# What a nanobody needs to hold thiol peroxidase

The target is thiol peroxidase from Bacillales, and the binder is a nanobody. Every structure, contact and binding effect described here is computed, not measured. Residues are numbered sequentially along each chain.

Target sequence: MASVTFKENPVTLVGNEVKVGDSAPDFTVLTNDLQEVKLSDFNGVRIISVVPSVDTGVCAVQTKRFNDEVANLDNVSVLTISVDLPFAQARWANEKGLEQARIFSDHRDLSFGEAYGVVIQELRLLSRSVFVVDSDNKIVHVEYVSEVTNHPDYEKALEAAKQAK

Starting binder sequence: QVQLQESGGGLVQAGGSLRLSCAASGTLDGVYLEGWYRQAPGKERELVAGIFFDGSTNYADSVKGRFTISRDNAKNTVYLQMNSLKPEDTAVYYCAVWLRTEDEDPFFDVYWGQGTQVTVSS

## 1. Phe107Lys

Q: The starting design is the first running best. What does the mutation Phe107Lys, in the binder's CDR3, do to its binding?

A: It is predicted to leave binding about unchanged, so the starting design stays the running best. Phe107 rests against the target's Thr56. Lys107 gives up that contact and only grazes the target's Asp55. An aromatic ring is exchanged for a positive charge at little predicted cost, which suggests that the ring was contributing little.

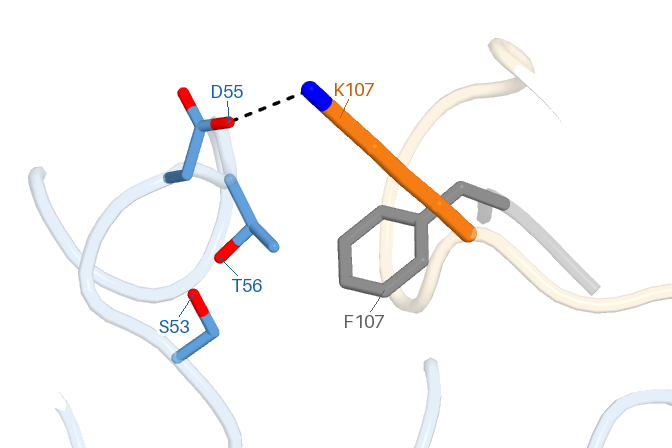
Close-up of Phe107Lys with the target's Ser53, Asp55 and Thr56; the old side chain is gray, the new one orange and the target's residues blue. The close-ups each come from a single predicted structure, whose polar contacts are dashed; a bond that most other predictions lack is treated as absent in the text.

## 2. Pro106Ala

Q: Can you please tell me, is the Pro106Ala variant, also changed in CDR3, better, worse or the same as the running best for binding the target?

A: About the same, by prediction, and the running best does not change. Pro106 touches three target residues: Phe6, Lys7 and Thr149. The smaller Ala106 keeps only the contact with Lys7. Since losing the other two costs nothing noticeable in the model, they were probably contributing little.

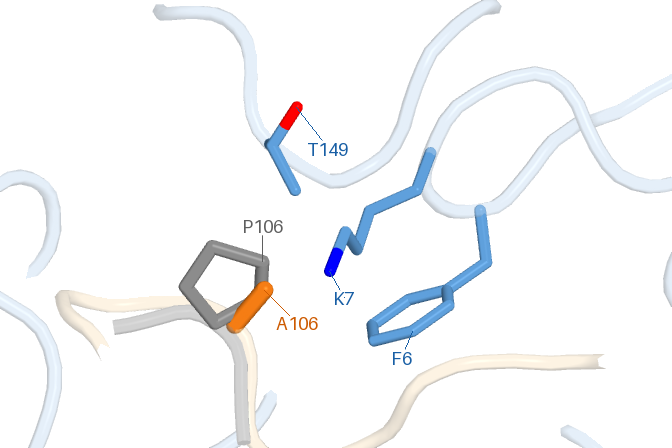
Close-up of Pro106Ala with the target's Phe6, Lys7 and Thr149.

## 3. Val110His

Q: Is Val110His, near the end of CDR3, likely to make the binder stickier toward the target?

A: No, it is likely to be far less sticky, and the running best is kept. Val110 is a small, greasy side chain that sits against the target's Asn9. The model cannot place His110 with any confidence, so its new contacts are unknown. A plausible reason for the large predicted loss is that histidine is both bulkier and more polar than valine.

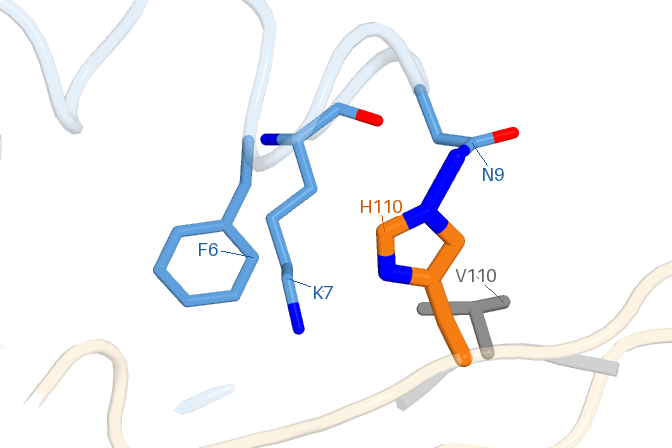
Close-up of Val110His with the target's Phe6, Lys7 and Asn9.

## 4. Tyr32Trp

Q: Is the Tyr32Trp variant, changed in CDR1, worth synthesizing if the goal is tighter predicted binding?

A: Yes, likely worth it: the variant is predicted to bind better, and it becomes the running best. The side chain of Tyr32 hydrogen-bonds to the backbone of the target's Leu123 and also rests on that residue. Trp32 still rests on Leu123, but its hydrogen bond now goes to the backbone of the neighboring Glu122. The polar link is moved rather than lost, so the gain may come from tryptophan's larger aromatic surface against a greasy leucine.

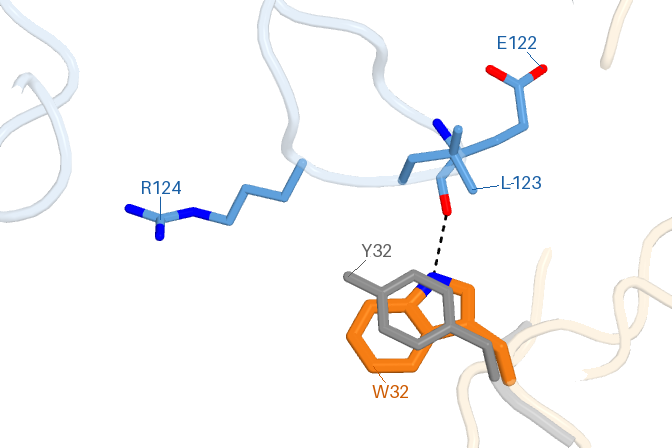
Close-up of Tyr32Trp with the target's Glu122, Leu123 and Arg124.

## 5. Asp29Leu with Phe107Met

Q: Would Asp29Leu in CDR1, made together with Phe107Met in CDR3, disrupt binding to the target?

A: No, binding looks about the same in the prediction, and the running best, with Trp32, stays in place. Residue 29 has no steady contact with the target before or after its mutation. In the running best, Phe107 lies against the target's Ser53, Asp55, Thr56 and Leu125, whereas Met107 makes only slight contact with Phe6. Losing so much contact at so little predicted cost suggests that residue 107 matters little, though two mutations made together could also offset each other.

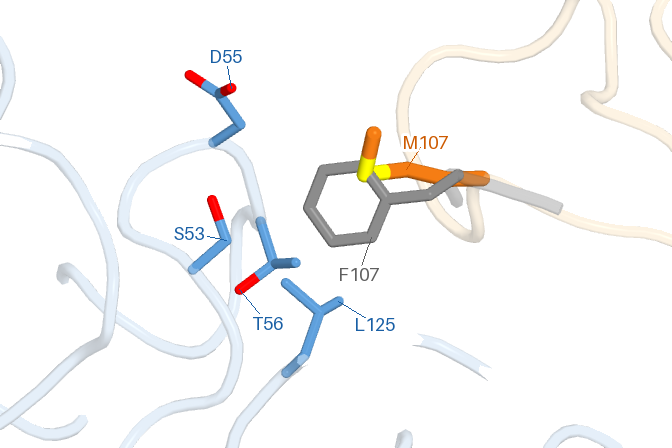
Close-up of Phe107Met with the target's Ser53, Asp55, Thr56 and Leu125.

## 6. Trp98Asn with Glu104Trp

Q: What do Trp98Asn and Glu104Trp, both in CDR3, do together to the binding of the binder?

A: They are predicted to impair it severely, so the running best is unchanged. Trp98 lies against the target's Phe6, Val11, Glu122 and Leu123. Asn98 has a hydrogen bond to Lys96 instead. Glu104 only brushes Asp55, while Trp104 covers Phe6, Lys7, Pro52, Thr56 and Thr149. The whole binder also settles differently on the target, so the contacts cannot be compared one for one. One likely factor is that small, polar asparagine cannot replace tryptophan's broad greasy surface, but the pair does not show which mutation does the harm.

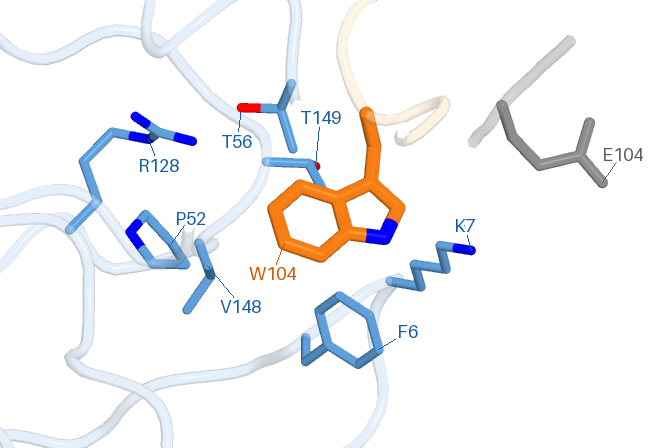
Close-up of Glu104Trp, with the old binder laid onto the new arrangement, and the target's Phe6, Lys7, Pro52, Thr56, Arg128, Val148 and Thr149.

## 7. Phe52Leu with Phe108Tyr

Q: Can you please tell me, is the variant with Phe52Leu in CDR2 and Phe108Tyr in CDR3 better, worse or the same as the running best?

A: Worse, according to the prediction, and the running best stands. Phe52 rests on the target's Glu122, which Leu52 touches only lightly. Phe108 sits against Leu123, and its backbone hydrogen-bonds to Lys7. Tyr108 keeps Leu123 and adds Phe6, but the backbone bond is gone. Tyrosine also brings a polar group to greasy surroundings, which may be part of the trouble. With two mutations at once, the blame cannot be divided.

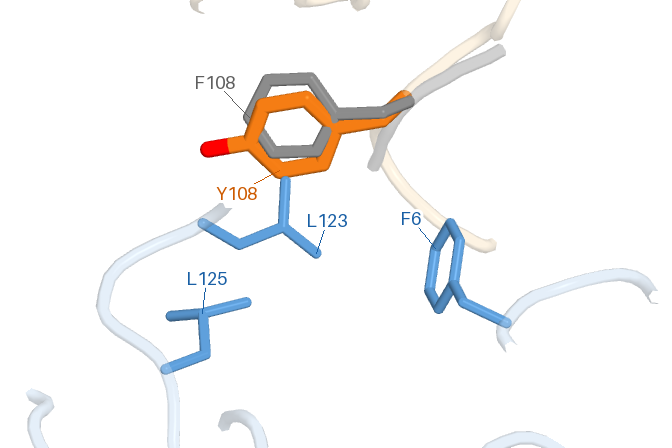
Close-up of Phe108Tyr with the target's Phe6, Leu123 and Leu125.

## 8. Phe52Thr with Trp98Arg

Q: Is the combination of Phe52Thr in CDR2 and Trp98Arg in CDR3 likely to make the binder stickier toward the target?

A: No, it is likely to be far less sticky, and the running best carries on. Phe52 rests on the target's Glu122, and Trp98 covers Phe6, Val11, Glu122 and Leu123. Neither Thr52 nor Arg98 can be placed reliably by the model. Both mutations exchange an aromatic side chain for a polar one, and Arg98 also brings a positive charge to a largely greasy patch, which is a reasonable suspect. The pair leaves the share of each mutation open.

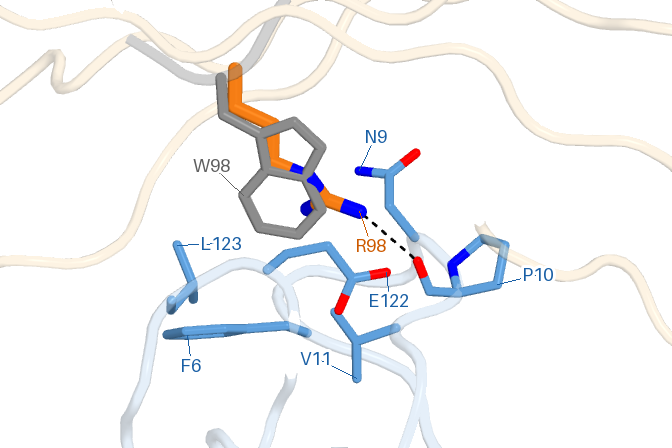
Close-up of Trp98Arg with the target's Phe6, Asn9, Pro10, Val11, Glu122 and Leu123.

## 9. Phe107Trp

Q: Is the Phe107Trp variant, changed in CDR3, worth synthesizing if the goal is a stronger predicted grip?

A: Probably not; predicted binding is about the same, and the running best remains. Phe107 touches the target's Ser53, Asp55, Thr56 and Leu125. Trp107 keeps Ser53 and Asp55 but drops the other two. A larger aromatic side chain therefore brings no extra contact here. Lysine at this position also left predicted binding level, which fits the inference that residue 107 contributes little.

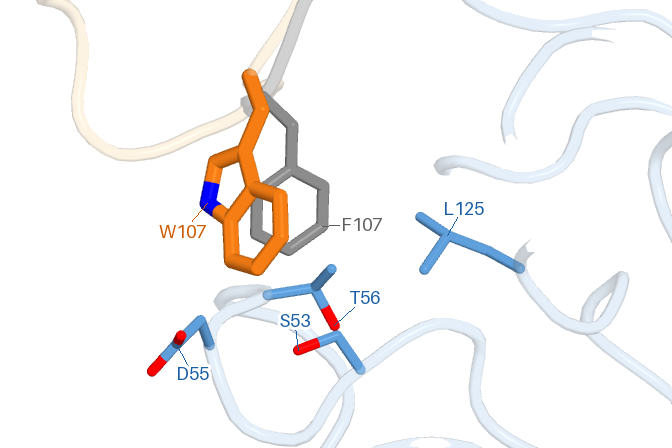
Close-up of Phe107Trp with the target's Ser53, Asp55, Thr56 and Leu125.

## 10. Leu33Ala with Pro106Glu

Q: Would Leu33Ala in CDR1, combined with Pro106Glu in CDR3, disrupt binding to the target?

A: No, the pair is predicted to enhance binding by a large margin, and both mutations join Trp32 in the new running best. Leu33 rests on the target's Glu122, while Ala33 only skims Glu122 and Leu123. Pro106 touches Phe6 and Lys7, whereas Glu106 keeps Lys7 and forms a salt bridge with it. Pairing a negative charge with a positive one is the likeliest source of the gain, although the two mutations were not tested apart. Elsewhere, the side chain of Trp32 now bonds to the backbone of Leu123 instead of Glu122, Phe52 reaches Leu123, and the backbone of Tyr59 bonds to Gln121. Arg45 loses Pro10, and Trp98 loses Glu122.

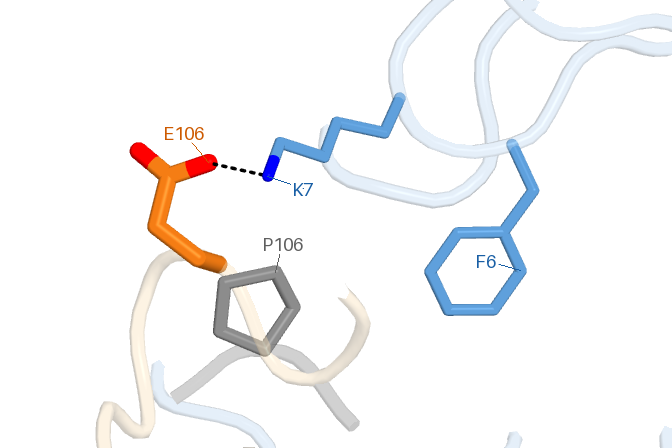
Close-up of Pro106Glu with the target's Phe6 and Lys7.

## 11. Phe53Trp

Q: What does Phe53Trp, in CDR2, do to the binding of the binder?

A: It is predicted to leave binding about as it was, so the running best does not move. Neither Phe53 nor Trp53 has a steady contact with the target. The one difference is elsewhere, where the binder's Tyr37 no longer rests on Glu122. Enlarging a side chain that does not reach the target would be expected to change little.

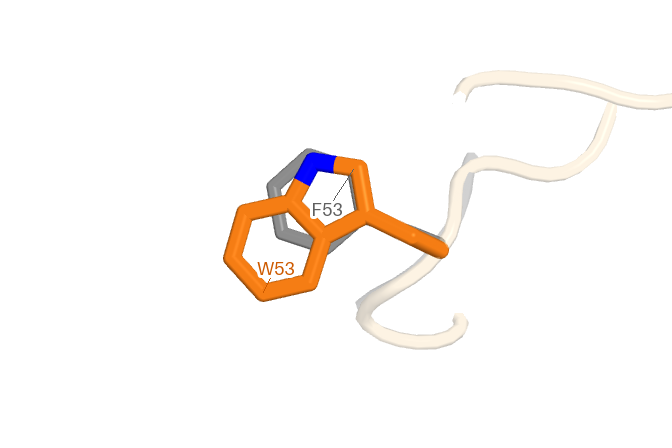
Close-up of Phe53Trp, with no target residue close enough to be drawn.

## 12. Glu102Pro

Q: Can you please tell me, is the Glu102Pro variant, changed in CDR3, better, worse or the same as the running best?

A: Worse, by prediction, and the running best is retained. Residue 102 has no steady contact with the target in either form, so any effect is probably indirect. Two contacts disappear elsewhere: the backbone hydrogen bond from Tyr59 to the target's Gln121, and the touch of Trp98 on Asn9. Proline is unusually rigid, so it may alter the shape of the loop that carries Trp98, but this is only an inference.

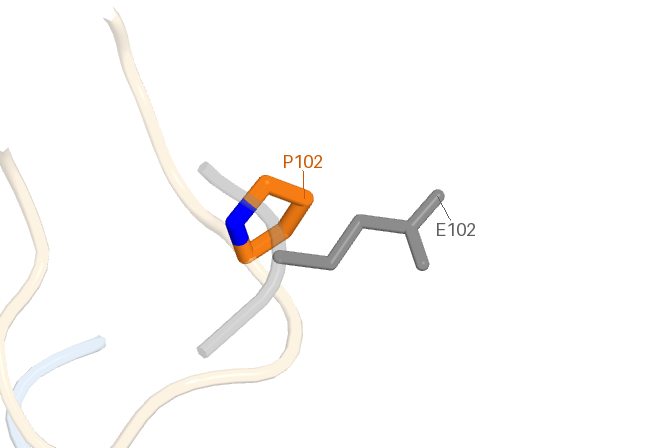
Close-up of Glu102Pro, with no target residue close enough to be drawn.

## 13. Phe108Tyr

Q: Is Phe108Tyr in CDR3, this time on its own, likely to make the binder stickier toward the target?

A: No, it is likely to be far less sticky, and the running best holds. Tyr108 keeps everything Phe108 had: contact with the target's Phe6, Leu123 and Leu125, and the backbone hydrogen bond to Lys7. Elsewhere, Asn58 gains a hydrogen bond to Gln121, while Tyr59 loses its backbone bond to Gln121 and Trp98 loses Asn9. These shifts do not clearly explain so large a drop. One possibility is that tyrosine's added polar group is unwelcome among three greasy residues.

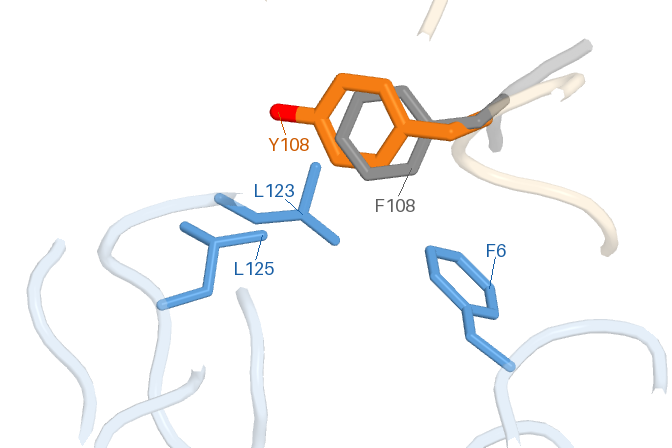
Close-up of Phe108Tyr with the target's Phe6, Leu123 and Leu125.

## 14. Phe107Arg with Phe108Gly

Q: Is the variant with Phe107Arg and Phe108Gly, neighbors in CDR3, worth synthesizing if the goal is better predicted binding?

A: No, it probably binds far worse, and the running best is untouched. Phe107 lies against the target's Phe6, Ser53, Asp55 and Thr56. Phe108 covers Phe6, Leu123 and Leu125, and its backbone bonds to Lys7. The model gives no trustworthy position for either replacement. Glycine has no side chain to fill the greasy space left by Phe108, which may be the main loss, but Arg107 could also be at fault.

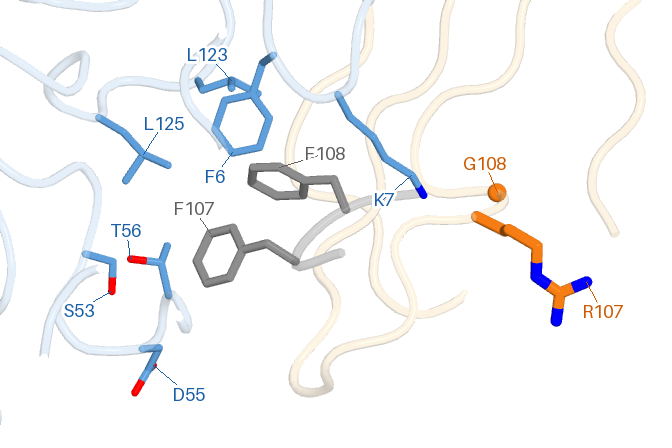
Close-up of Phe107Arg and Phe108Gly, with the variant laid onto the earlier design's position, and the target's Phe6, Lys7, Ser53, Asp55, Thr56, Leu123 and Leu125.

## 15. Asn58Arg with Phe108Lys

Q: Would Asn58Arg in CDR2, together with Phe108Lys in CDR3, disrupt binding to the target?

A: Yes, binding is predicted to be badly disrupted, so the running best stays. Asn58 rests on the target's Gln121, and Phe108 has the same greasy contacts and backbone bond as before. Neither Arg58 nor Lys108 can be located with confidence. Lysine would put a positive charge among Phe6, Leu123 and Leu125, which is a likely problem. The part played by Arg58 cannot be separated.

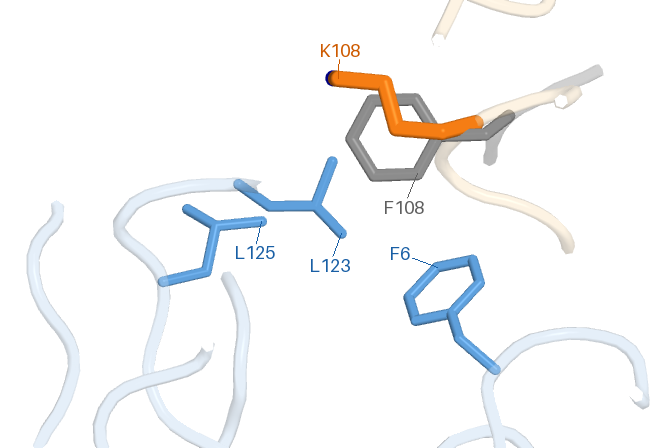
Close-up of Phe108Lys with the target's Phe6, Leu123 and Leu125.

## 16. Phe52Leu

Q: What does Phe52Leu in CDR2, now without a partner, do to the binding of the binder?

A: It is predicted to enhance binding, and Leu52 joins Trp32, Ala33 and Glu106 in the new running best. Phe52 touches the target's Glu122, Leu123 and Arg124. Leu52 keeps Leu123 and Arg124 but lets go of Glu122, and Tyr37 also stops resting on Glu122. Contacts are lost overall, so they do not explain the gain. Perhaps a smaller greasy side chain simply suits Leu123 better.

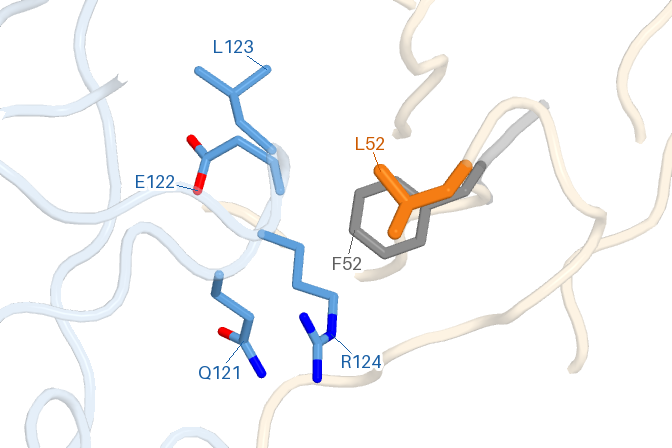
Close-up of Phe52Leu with the target's Gln121, Glu122, Leu123 and Arg124.

## 17. Glu104Pro with Phe107Met

Q: Can you please tell me, is the variant with Glu104Pro and Phe107Met, both in CDR3, better, worse or the same as the running best?

A: About the same, by prediction, and the running best is not replaced. Glu104 and the target's Gly57 share a backbone-to-backbone hydrogen bond. Pro104 loses it and lightly touches Asp55 and Thr56. Phe107 rests on Phe6, Ser53, Asp55 and Thr56, and Met107 keeps all but Asp55. Elsewhere, the salt bridge from Arg100 to Asp55 and the contact of Trp112 with Pro10 vanish, while Tyr37 regains Glu122 and the side chain of Asp105 bonds to the backbone of Gly57. Gains and losses may roughly cancel.

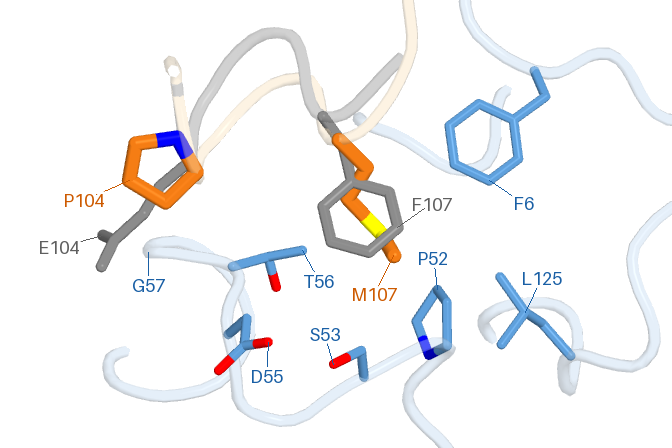
Close-up of Phe107Met and Glu104Pro with the target's Phe6, Pro52, Ser53, Asp55, Thr56, Gly57 and Leu125.

## The best design

The overall best is the starting design with four mutations: Tyr32Trp, Leu33Ala, Phe52Leu and Pro106Glu. It is predicted to bind far better than the start.

Final binder sequence: QVQLQESGGGLVQAGGSLRLSCAASGTLDGVWAEGWYRQAPGKERELVAGILFDGSTNYADSVKGRFTISRDNAKNTVYLQMNSLKPEDTAVYYCAVWLRTEDEDEFFDVYWGQGTQVTVSS

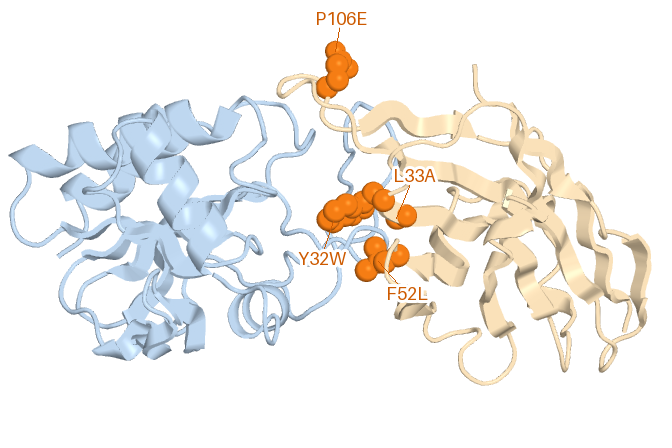
The whole final complex, with the target pale blue, the binder pale orange, and the side chains that differ from the start shown as orange spheres.

## What this target wants from a binder

The predictions favor a greasy center with charges placed at its edge. Phe108 is the clearest anchor, set among the target's Phe6, Leu123 and Leu125. Tyrosine alone is predicted to do great harm there, and the pairs that bring in glycine or lysine are predicted to fare just as badly. Trp98 probably needs to stay a large aromatic, since both pairs that replace it with a polar residue are predicted to bind far worse, though neither isolates it. Val110, beside Asn9, should stay small and greasy rather than become histidine.

Around Leu123, the predictions favor tryptophan at position 32 and leucine at position 52. Near Lys7, a negative charge at position 106 looks valuable: alanine there changes little, while glutamate arrives with a large predicted gain, shared with Leu33Ala.

Position 107 looks forgiving, as lysine and tryptophan leave predicted binding level, and so does methionine within pairs. Position 53 does not reach the target, and tryptophan there changes little. Lack of contact is no guarantee of freedom, however, because proline at position 102 is predicted to weaken binding. The main things to avoid are polar or charged side chains in the greasy center, and proline at position 102.